Engineer: Which surface of the target does the binder cover? The target is a restriction endonuclease domain-containing protein from the unclassified Parcubacteria group.

Target sequence: MSRRHDQYTIHLMRQGELRTETAAPGGQGMLMRRPSLDLWIHDRVAATVAAQAVGYAAYTNIGGHHSMCLTGSFREVSPDVVICDPESFLVDHVVEVEVEDTIQPDTAQRWLDIARAIQGRGVFWILVQPSAIASARQLCDAAGIAAHIGTWSINGDTITITWPVPLRAAPVRH

Starting minibinder: MSKELKAVLRLFSELRSEGYSYEEAKAKVREAVREDFESPEDAKEMYREALEIIDGGGVVATFNHPLKRQ

Folding the sequences together gives this model.
């Protein structure tokens, strides 16, 4: 029996039981700042991922605070979410959350740095808006980044994270 | 992965989190493994296995900027 071939990933997305907290306060909506709303969404999605990491130690690097890193001989990187074995602190999953419609080139460099830091160890997930899947996949292909691309969406008070093909360490059809 | 290897990796993570440099943390892990194993051969093998994982970059630690401790 292999390591539960997709159970942890599936459990992270179980039945949409993951619930968003309170929606962003209204009032001065568009006059405030779009970056503030994007940051709120970004951080909420990251926190949602971490909250679903049952059986793991999960850490977020959000709110402008980078408190956890992957440390090795290459360089230190701080993905938005780090999910590791609580007994060894060996990485199992890392997740980057992107909220912008257009993926900037310096974002791809950050992805590359993360992919290099975990190559052969953990699974790298990039979560984007559904409209950004094609561009994220294109950047990963062009840069040779081994990452799985999923999506986030917000519906009312609910954040839904979809771990599509592959939410798992390897493509599975079983 | 053995329970002993997991404990060695956790020790490395803890040392990095305390502010030891990458090389300092590796050296302290080596010493701890030497002290914990009666057989020098077993200690060397454990350390070798741990280093393969550590040098692969998959160990998680708190963000480690050198901080002076008093």
């Amino acid at each position: 029996m292999s390591r539960r071939h997709d159970q942890y990933t599936i459990h992270l997305m179980r039945q949409g039981e993951l619930r968003t907290e309170t929606a962003a306060p209204g009032g001065q909506g568009m006059l405030m700042r779009r970056p503030s709303l994007d940051l709120w969404i970004h951080d909420r999605v990251a926190a949602t991922v971490a909250a679903q990491a049952v059986g793991y130690a999960a850490y977020t690097n959000i709110g402008g605070h980078h408190s956890m890193c992957l440390t090795g001989s290459f360089r230190e990187v701080s993905p938005d979410v780090v999910i590791c074995d609580p007994e060894s602190f060996l990485v199992d999953h890392v997740v980057e959350v992107e909220v912008e419609d257009t993926i900037q080139p310096d974002t791809a460099q950050r992805w590359l740095d993360i992919a290099r830091a975990i190559q052969g160890r953990g699974v790298f997930w990039i979560l984007v808006q559904p409209s950004a899947i094609a561009s994220a996949r294109q950047l990963c292909d062009a840069a040779g980044i081994a990452a799985h691309i999923g999506t986030w969406s917000i519906n009312g008070d609910t954040i839904t994270i979809t771990w599509p093909v592959p939410l798992r360490a390897a493509p599975v059809r079983h | 992965m053995s329970k002993e290897l997991k404990a060695v990796l956790r020790l490395f993570s803890e040392l990095r989190s305390e502010g030891y440099s990458y090389e300092e943390a590796k050296a302290k892990v080596r010493e701890a493994v030497r002290e914990d194993f009666e057989s020098p051969e077993d200690a060397k093998e454990m350390y070798r296995e741990a280093l393969e994982i550590i040098d692969g970059g998959g160990v998680v630690a708190t963000f480690n900027h050198p901080l002076k401790r008093q």

Analyst: It covers an exposed strand around target Cys69 and the loop running from Asp85 to Val91. A short binder strand pairs with both through backbone hydrogen bonds, while the binder's first helix lies against the loop. Every structure here is modelled, and each effect on binding comes from computation rather than experiment. Each round is compared with the reference, the best design so far.

Engineer: The first round is Ser13Leu. In the binder's first helix, Ser13 rests against target Phe89. What happens?

Analyst: The design is far less likely to bind, by the model. No reliable pose emerges, so there are no new contacts to read. Leucine may be too bulky for the space beside Phe89.

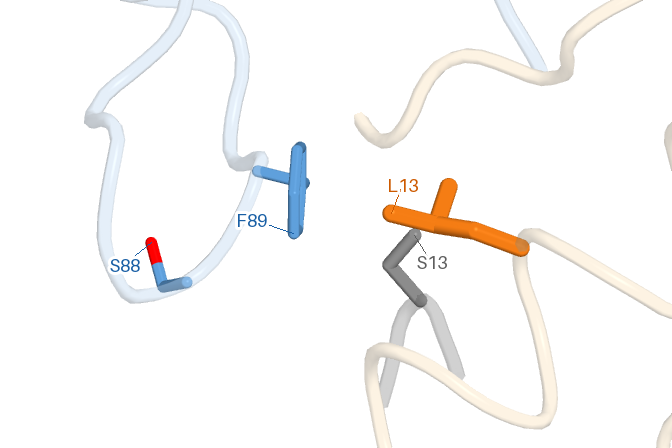
Ser13Leu near target Ser88 and Phe89, with the old side chain gray, the new one orange and target residues blue. These views use one predicted model apiece and draw its polar contacts as dashes; the text follows the consensus of the predictions, so the two can differ.

Engineer: What about Val60Phe with Ala61Leu, in the binder's strand? Val60 touches target Met68, Val82, Cys84, Phe89 and Val91, and pairs with the Phe89 backbone. Ala61 pairs with target Cys69.

Analyst: Predicted affinity is higher, and this becomes the reference. The strand slips by one residue. Leu61 takes over the hydrophobic pocket, contacting target Tyr59, Met68, Val82, Cys84 and Phe89 and inheriting the Phe89 backbone bond. Phe60 pairs with target Thr71 and lies against Leu90, while binder Val59 now pairs with target Val91. The new register probably buries nonpolar surface better, though neither replacement can take the credit alone.

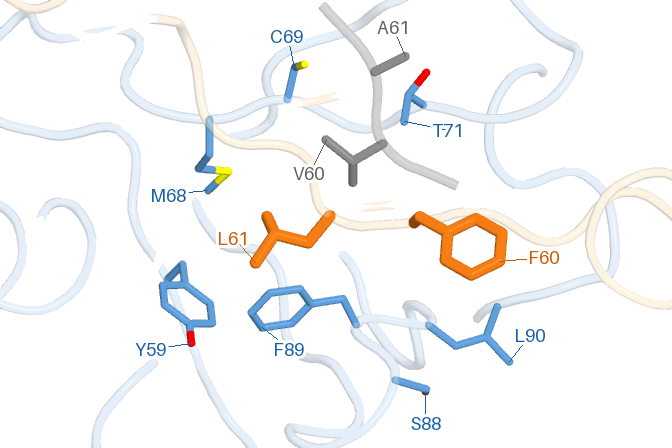
Val60Phe and Ala61Leu among target Tyr59, Met68, Cys69, Thr71, Phe89 and Leu90.

Engineer: And Arg69Asn with Gln70Thr, at the binder's tail, where neither residue has a lasting contact?

Analyst: Predicted affinity is about the same, so the reference stays. The new residues also remain off the target, which presumably explains it.

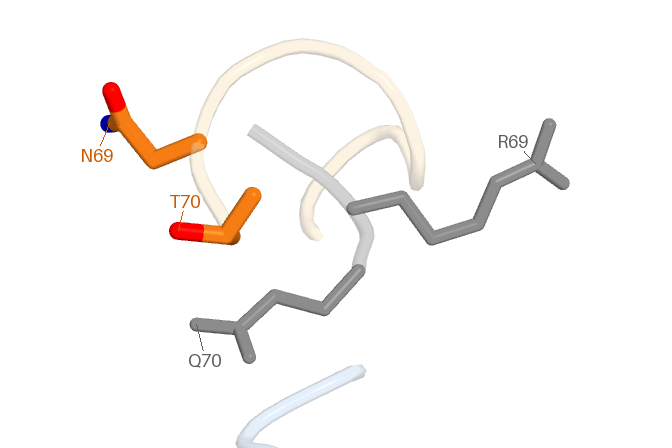
Arg69Asn and Gln70Thr, with the old binder superimposed on the new pose and no target residue near enough to show.

Engineer: Binder Gly57, in the loop before the strand, only grazes target Ser73 and Arg121. How does Gly57Trp fare?

Analyst: It is about as likely to bind as the reference, by the model, and is not kept. Tryptophan reaches target Leu90, Arg121, Arg173 and His174. Those added contacts bring no clear gain, perhaps because they lie at the exposed rim.

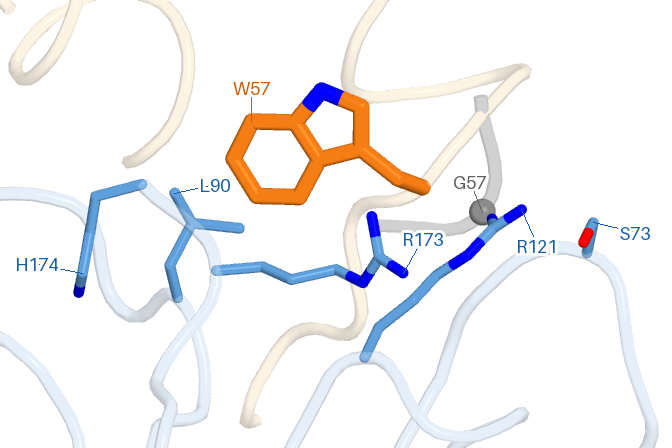
Gly57Trp with target Ser73, Leu90, Arg121, Arg173 and His174.

Engineer: Take Leu9Asn with Arg10Val, in the first helix. Leu9 touches target Ser88. Arg10 lies along target Glu87, Ser88 and Phe89 and, in this reference, hydrogen-bonds to the Pro86 backbone.

Analyst: That is expected to be a much weaker binder, and its placement on the target is uncertain. Valine cannot supply arginine's side-chain hydrogen bond, and both newcomers suit a helix less well. Either could be responsible.

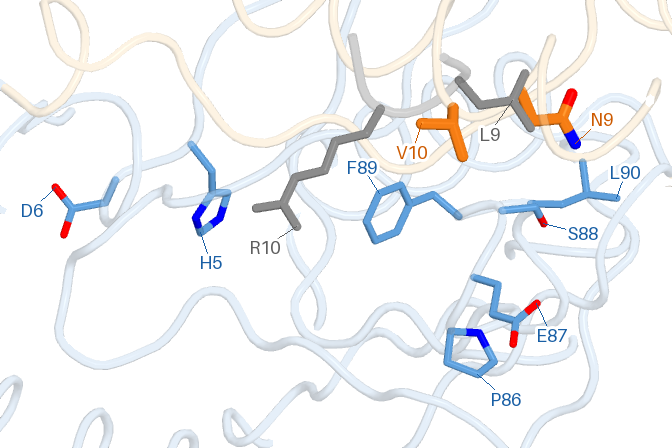
Leu9Asn and Arg10Val beside target Pro86, Glu87, Ser88 and Phe89.

Engineer: What of Arg10Gln with Glu14Pro? Arg10 has those same loop contacts, and binder Glu14 has no consistent partner on the target.

Analyst: Predicted affinity is far lower, with no dependable pose. Proline lacks the backbone hydrogen that a helix needs, so it may distort this one. Glutamine also removes a positive charge beside an acidic loop, and the effects cannot be separated.

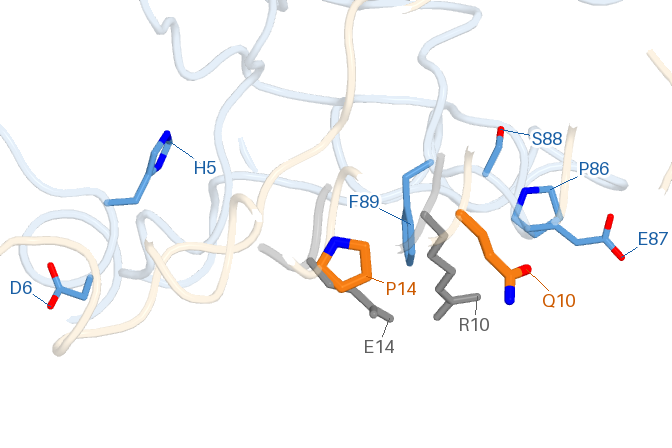
Arg10Gln and Glu14Pro near target Pro86, Glu87, Ser88 and Phe89.

Engineer: Next is Lys6Arg with Phe60Trp. Binder Lys6 forms salt bridges with target Asp85 and Glu87 and touches Ser88. Phe60 pairs with target Thr71 and leans on Leu90.

Analyst: By the model, this design is much less likely to bind. Arg6 keeps only the Asp85 salt bridge. Trp60 retains the old contacts, adds target Phe89 and hydrogen-bonds to the Ser88 backbone. However, binder Leu61 loses Phe89, and binder Tyr22 leaves target Gly72 and Ser73. The larger ring may unseat its neighbours, although the lost salt bridge could matter too.

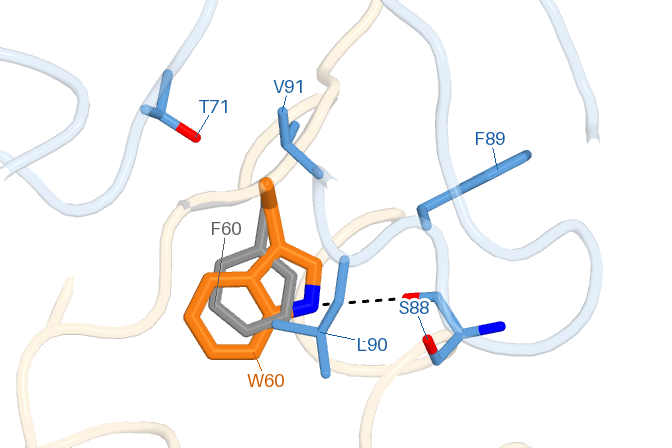
Phe60Trp with target Thr71, Ser88, Phe89, Leu90 and Val91.

Engineer: How about Val59Pro with Leu61Pro? Binder Val59 touches target Leu70, Val91 and Ile118, and Leu61 fills the pocket while pairing with Phe89.

Analyst: A far weaker binder is expected. Pro59 keeps its backbone bond to Val91 but loses Leu70. Pro61 loses target Tyr59, Val82 and the Phe89 backbone bond, and binder Tyr22 again comes away. Proline cannot donate a backbone hydrogen bond and reaches less deeply than leucine, so pairing and packing probably both suffer.

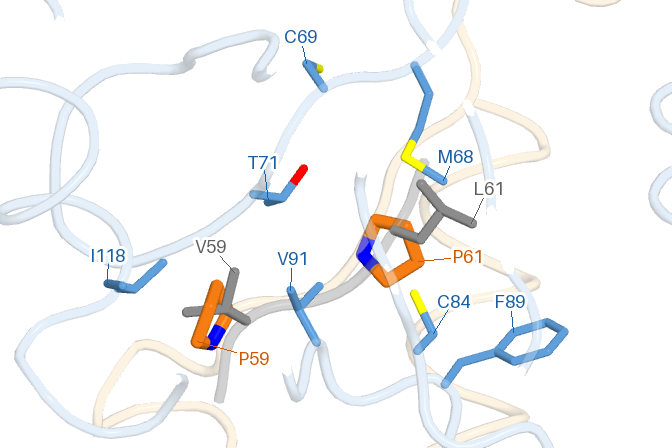
Val59Pro and Leu61Pro with target Met68, Cys84, Phe89, Val91 and Ile118.

Engineer: Then Arg10Leu with Pro66Leu? Arg10 bonds to target Pro86 and lines the loop, while Pro66 in the binder's tail has no stable contact.

Analyst: Predicted affinity is lower. Leu10 still lies along target Glu87, Ser88 and Phe89, but the Pro86 hydrogen bond is gone. Leu66 stays clear of the target, so losing arginine's polar tip is the likelier cause.

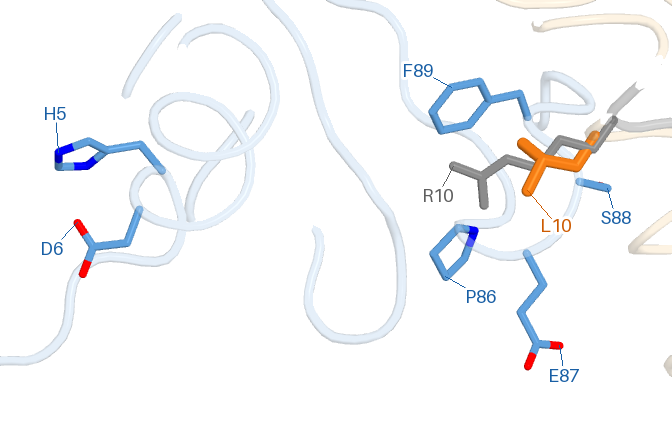
Arg10Leu beside target Pro86, Glu87, Ser88 and Phe89.

Engineer: Consider Arg10Ser with Thr62Leu. Arg10 sits as before, and binder Thr62 pairs with target Cys69 and touches both it and Thr71.

Analyst: This one is far less likely to bind, by the model. The pose moves, Ser10 touches only target Ser88, and binder Tyr22 loses target Gly72 and Ser73. Leu62 keeps threonine's contacts. Serine seems too short to span the loop, though extra bulk at 62 may contribute.

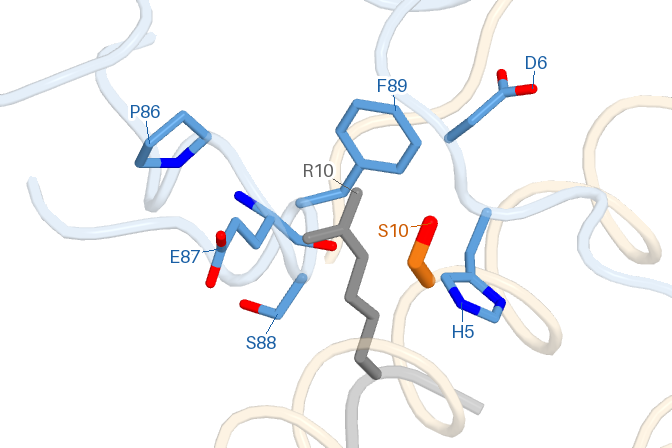
Arg10Ser near target Pro86, Glu87, Ser88 and Phe89.

Engineer: What does Pro66Asn do alone, given that this binder proline has no settled contact?

Analyst: Predicted affinity is essentially unchanged, and the reference stands. Asn66 finds no partner either. Proline seems dispensable here, which supports suspecting Arg10Leu in the earlier pair.

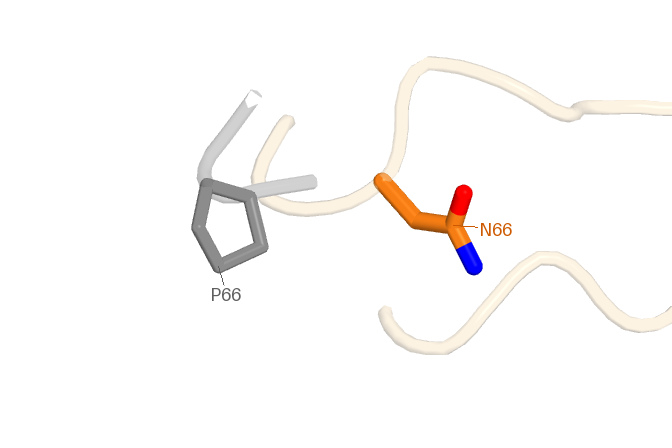
Pro66Asn, with the old binder overlaid on the new pose and no target residue close enough to draw.

Engineer: And Phe60Ser alone, at the binder residue that pairs with target Thr71 and covers Leu90?

Analyst: It is expected to be a much weaker binder. Ser60 keeps the pairing and adds a hydrogen bond with Thr71, but leaves Leu90. Binder Leu61 also loses target Cys84 and Phe89. The phenyl ring apparently helps seat its neighbour in the pocket, and a polar contact does not compensate.

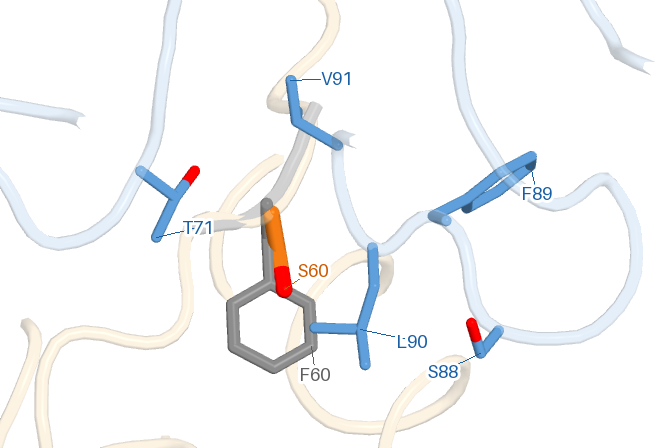
Phe60Ser with target Thr71, Phe89 and Leu90.

Engineer: Now Leu9Ile with Phe60Val. Binder Leu9 touches target Ser88, and Phe60 has its Thr71 and Leu90 contacts.

Analyst: Predicted affinity falls a long way. Ile9 still touches Ser88, and Val60 contacts target Thr71, Phe89 and Leu90. Yet binder Leu61 again loses Cys84 and Phe89, and binder Thr62 loses Thr71. The resemblance to the serine round suggests that hydrophobicity alone is insufficient at 60, though Ile9 may share the blame.

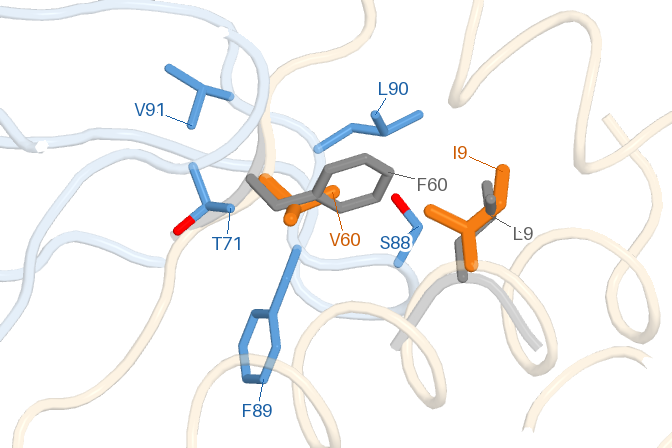
Phe60Val and Leu9Ile with target Thr71, Ser88, Phe89 and Leu90.

Engineer: What happens with Ser13Ala, where the binder's serine meets target Phe89?

Analyst: The design is more likely to bind, by the model, and becomes the reference. Ala13 keeps the Phe89 contact, while binder Thr62 stops packing against target Cys69. The contacts don't explain the gain. Alanine favors helices and offers the ring a nonpolar surface without leucine's bulk, which would fit both results here.

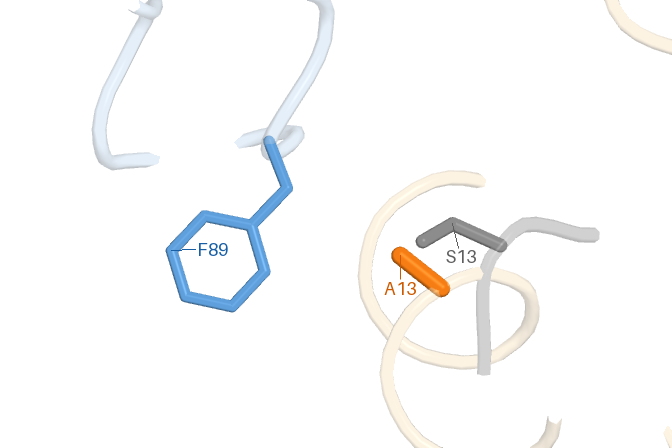
Ser13Ala beside target Phe89.

Engineer: And Thr62Ala? Binder Thr62 now pairs with target Cys69 and touches Thr71.

Analyst: A stronger binder is expected, so this replacement is carried forward too. Ala62 preserves both interactions, and binder Phe60 gains contact with target Phe89. The smaller side chain may let the strand settle more closely.

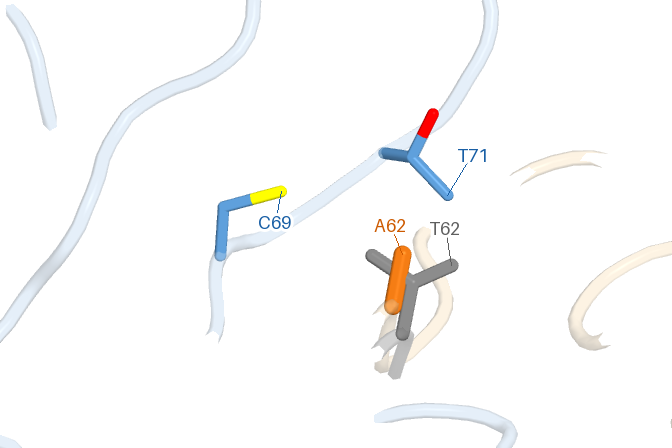
Thr62Ala with target Cys69 and Thr71.

Engineer: Which design is best overall?

Analyst: The one combining Ser13Ala, Val60Phe, Ala61Leu and Thr62Ala. Its predicted affinity is far higher than the starting design's, and its interface is modelled with confidence.

Final sequence: MSKELKAVLRLFAELRSEGYSYEEAKAKVREAVREDFESPEDAKEMYREALEIIDGGGVFLAFNHPLKRQ

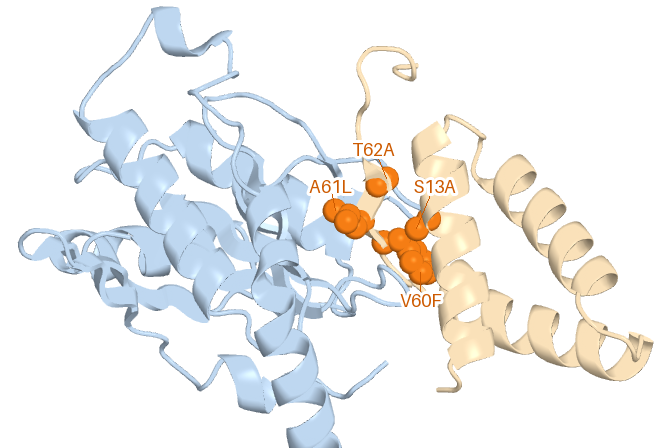
The whole final complex, with the target pale blue, the binder pale orange and side chains that differ from the start as orange spheres.

Engineer: So what does this target want from a binder?

Analyst: The predictions favor a strand whose backbone pairs with target Ser67, Cys69, Thr71, Phe89 and Val91. On it, binder Leu61 fills the hydrophobic pocket, flanked by phenylalanine over target Leu90 at position 60 and a small alanine at 62. Binder Val59 adds nonpolar packing.

In the helix, they favor alanine at 13 against target Phe89, with Lys6 and Arg10 facing the acidic loop, although those basic residues are only ever replaced alongside others. Binder Arg16 keeps a salt bridge to target Glu76, and binder Tyr22 covers target Gly72 and Ser73, but neither is varied.

They argue against bulk at 13, against shrinking the ring at 60 and, less certainly, against enlarging it or placing proline in the helix or strand. The replacements tried at the tail and rim make little predicted difference.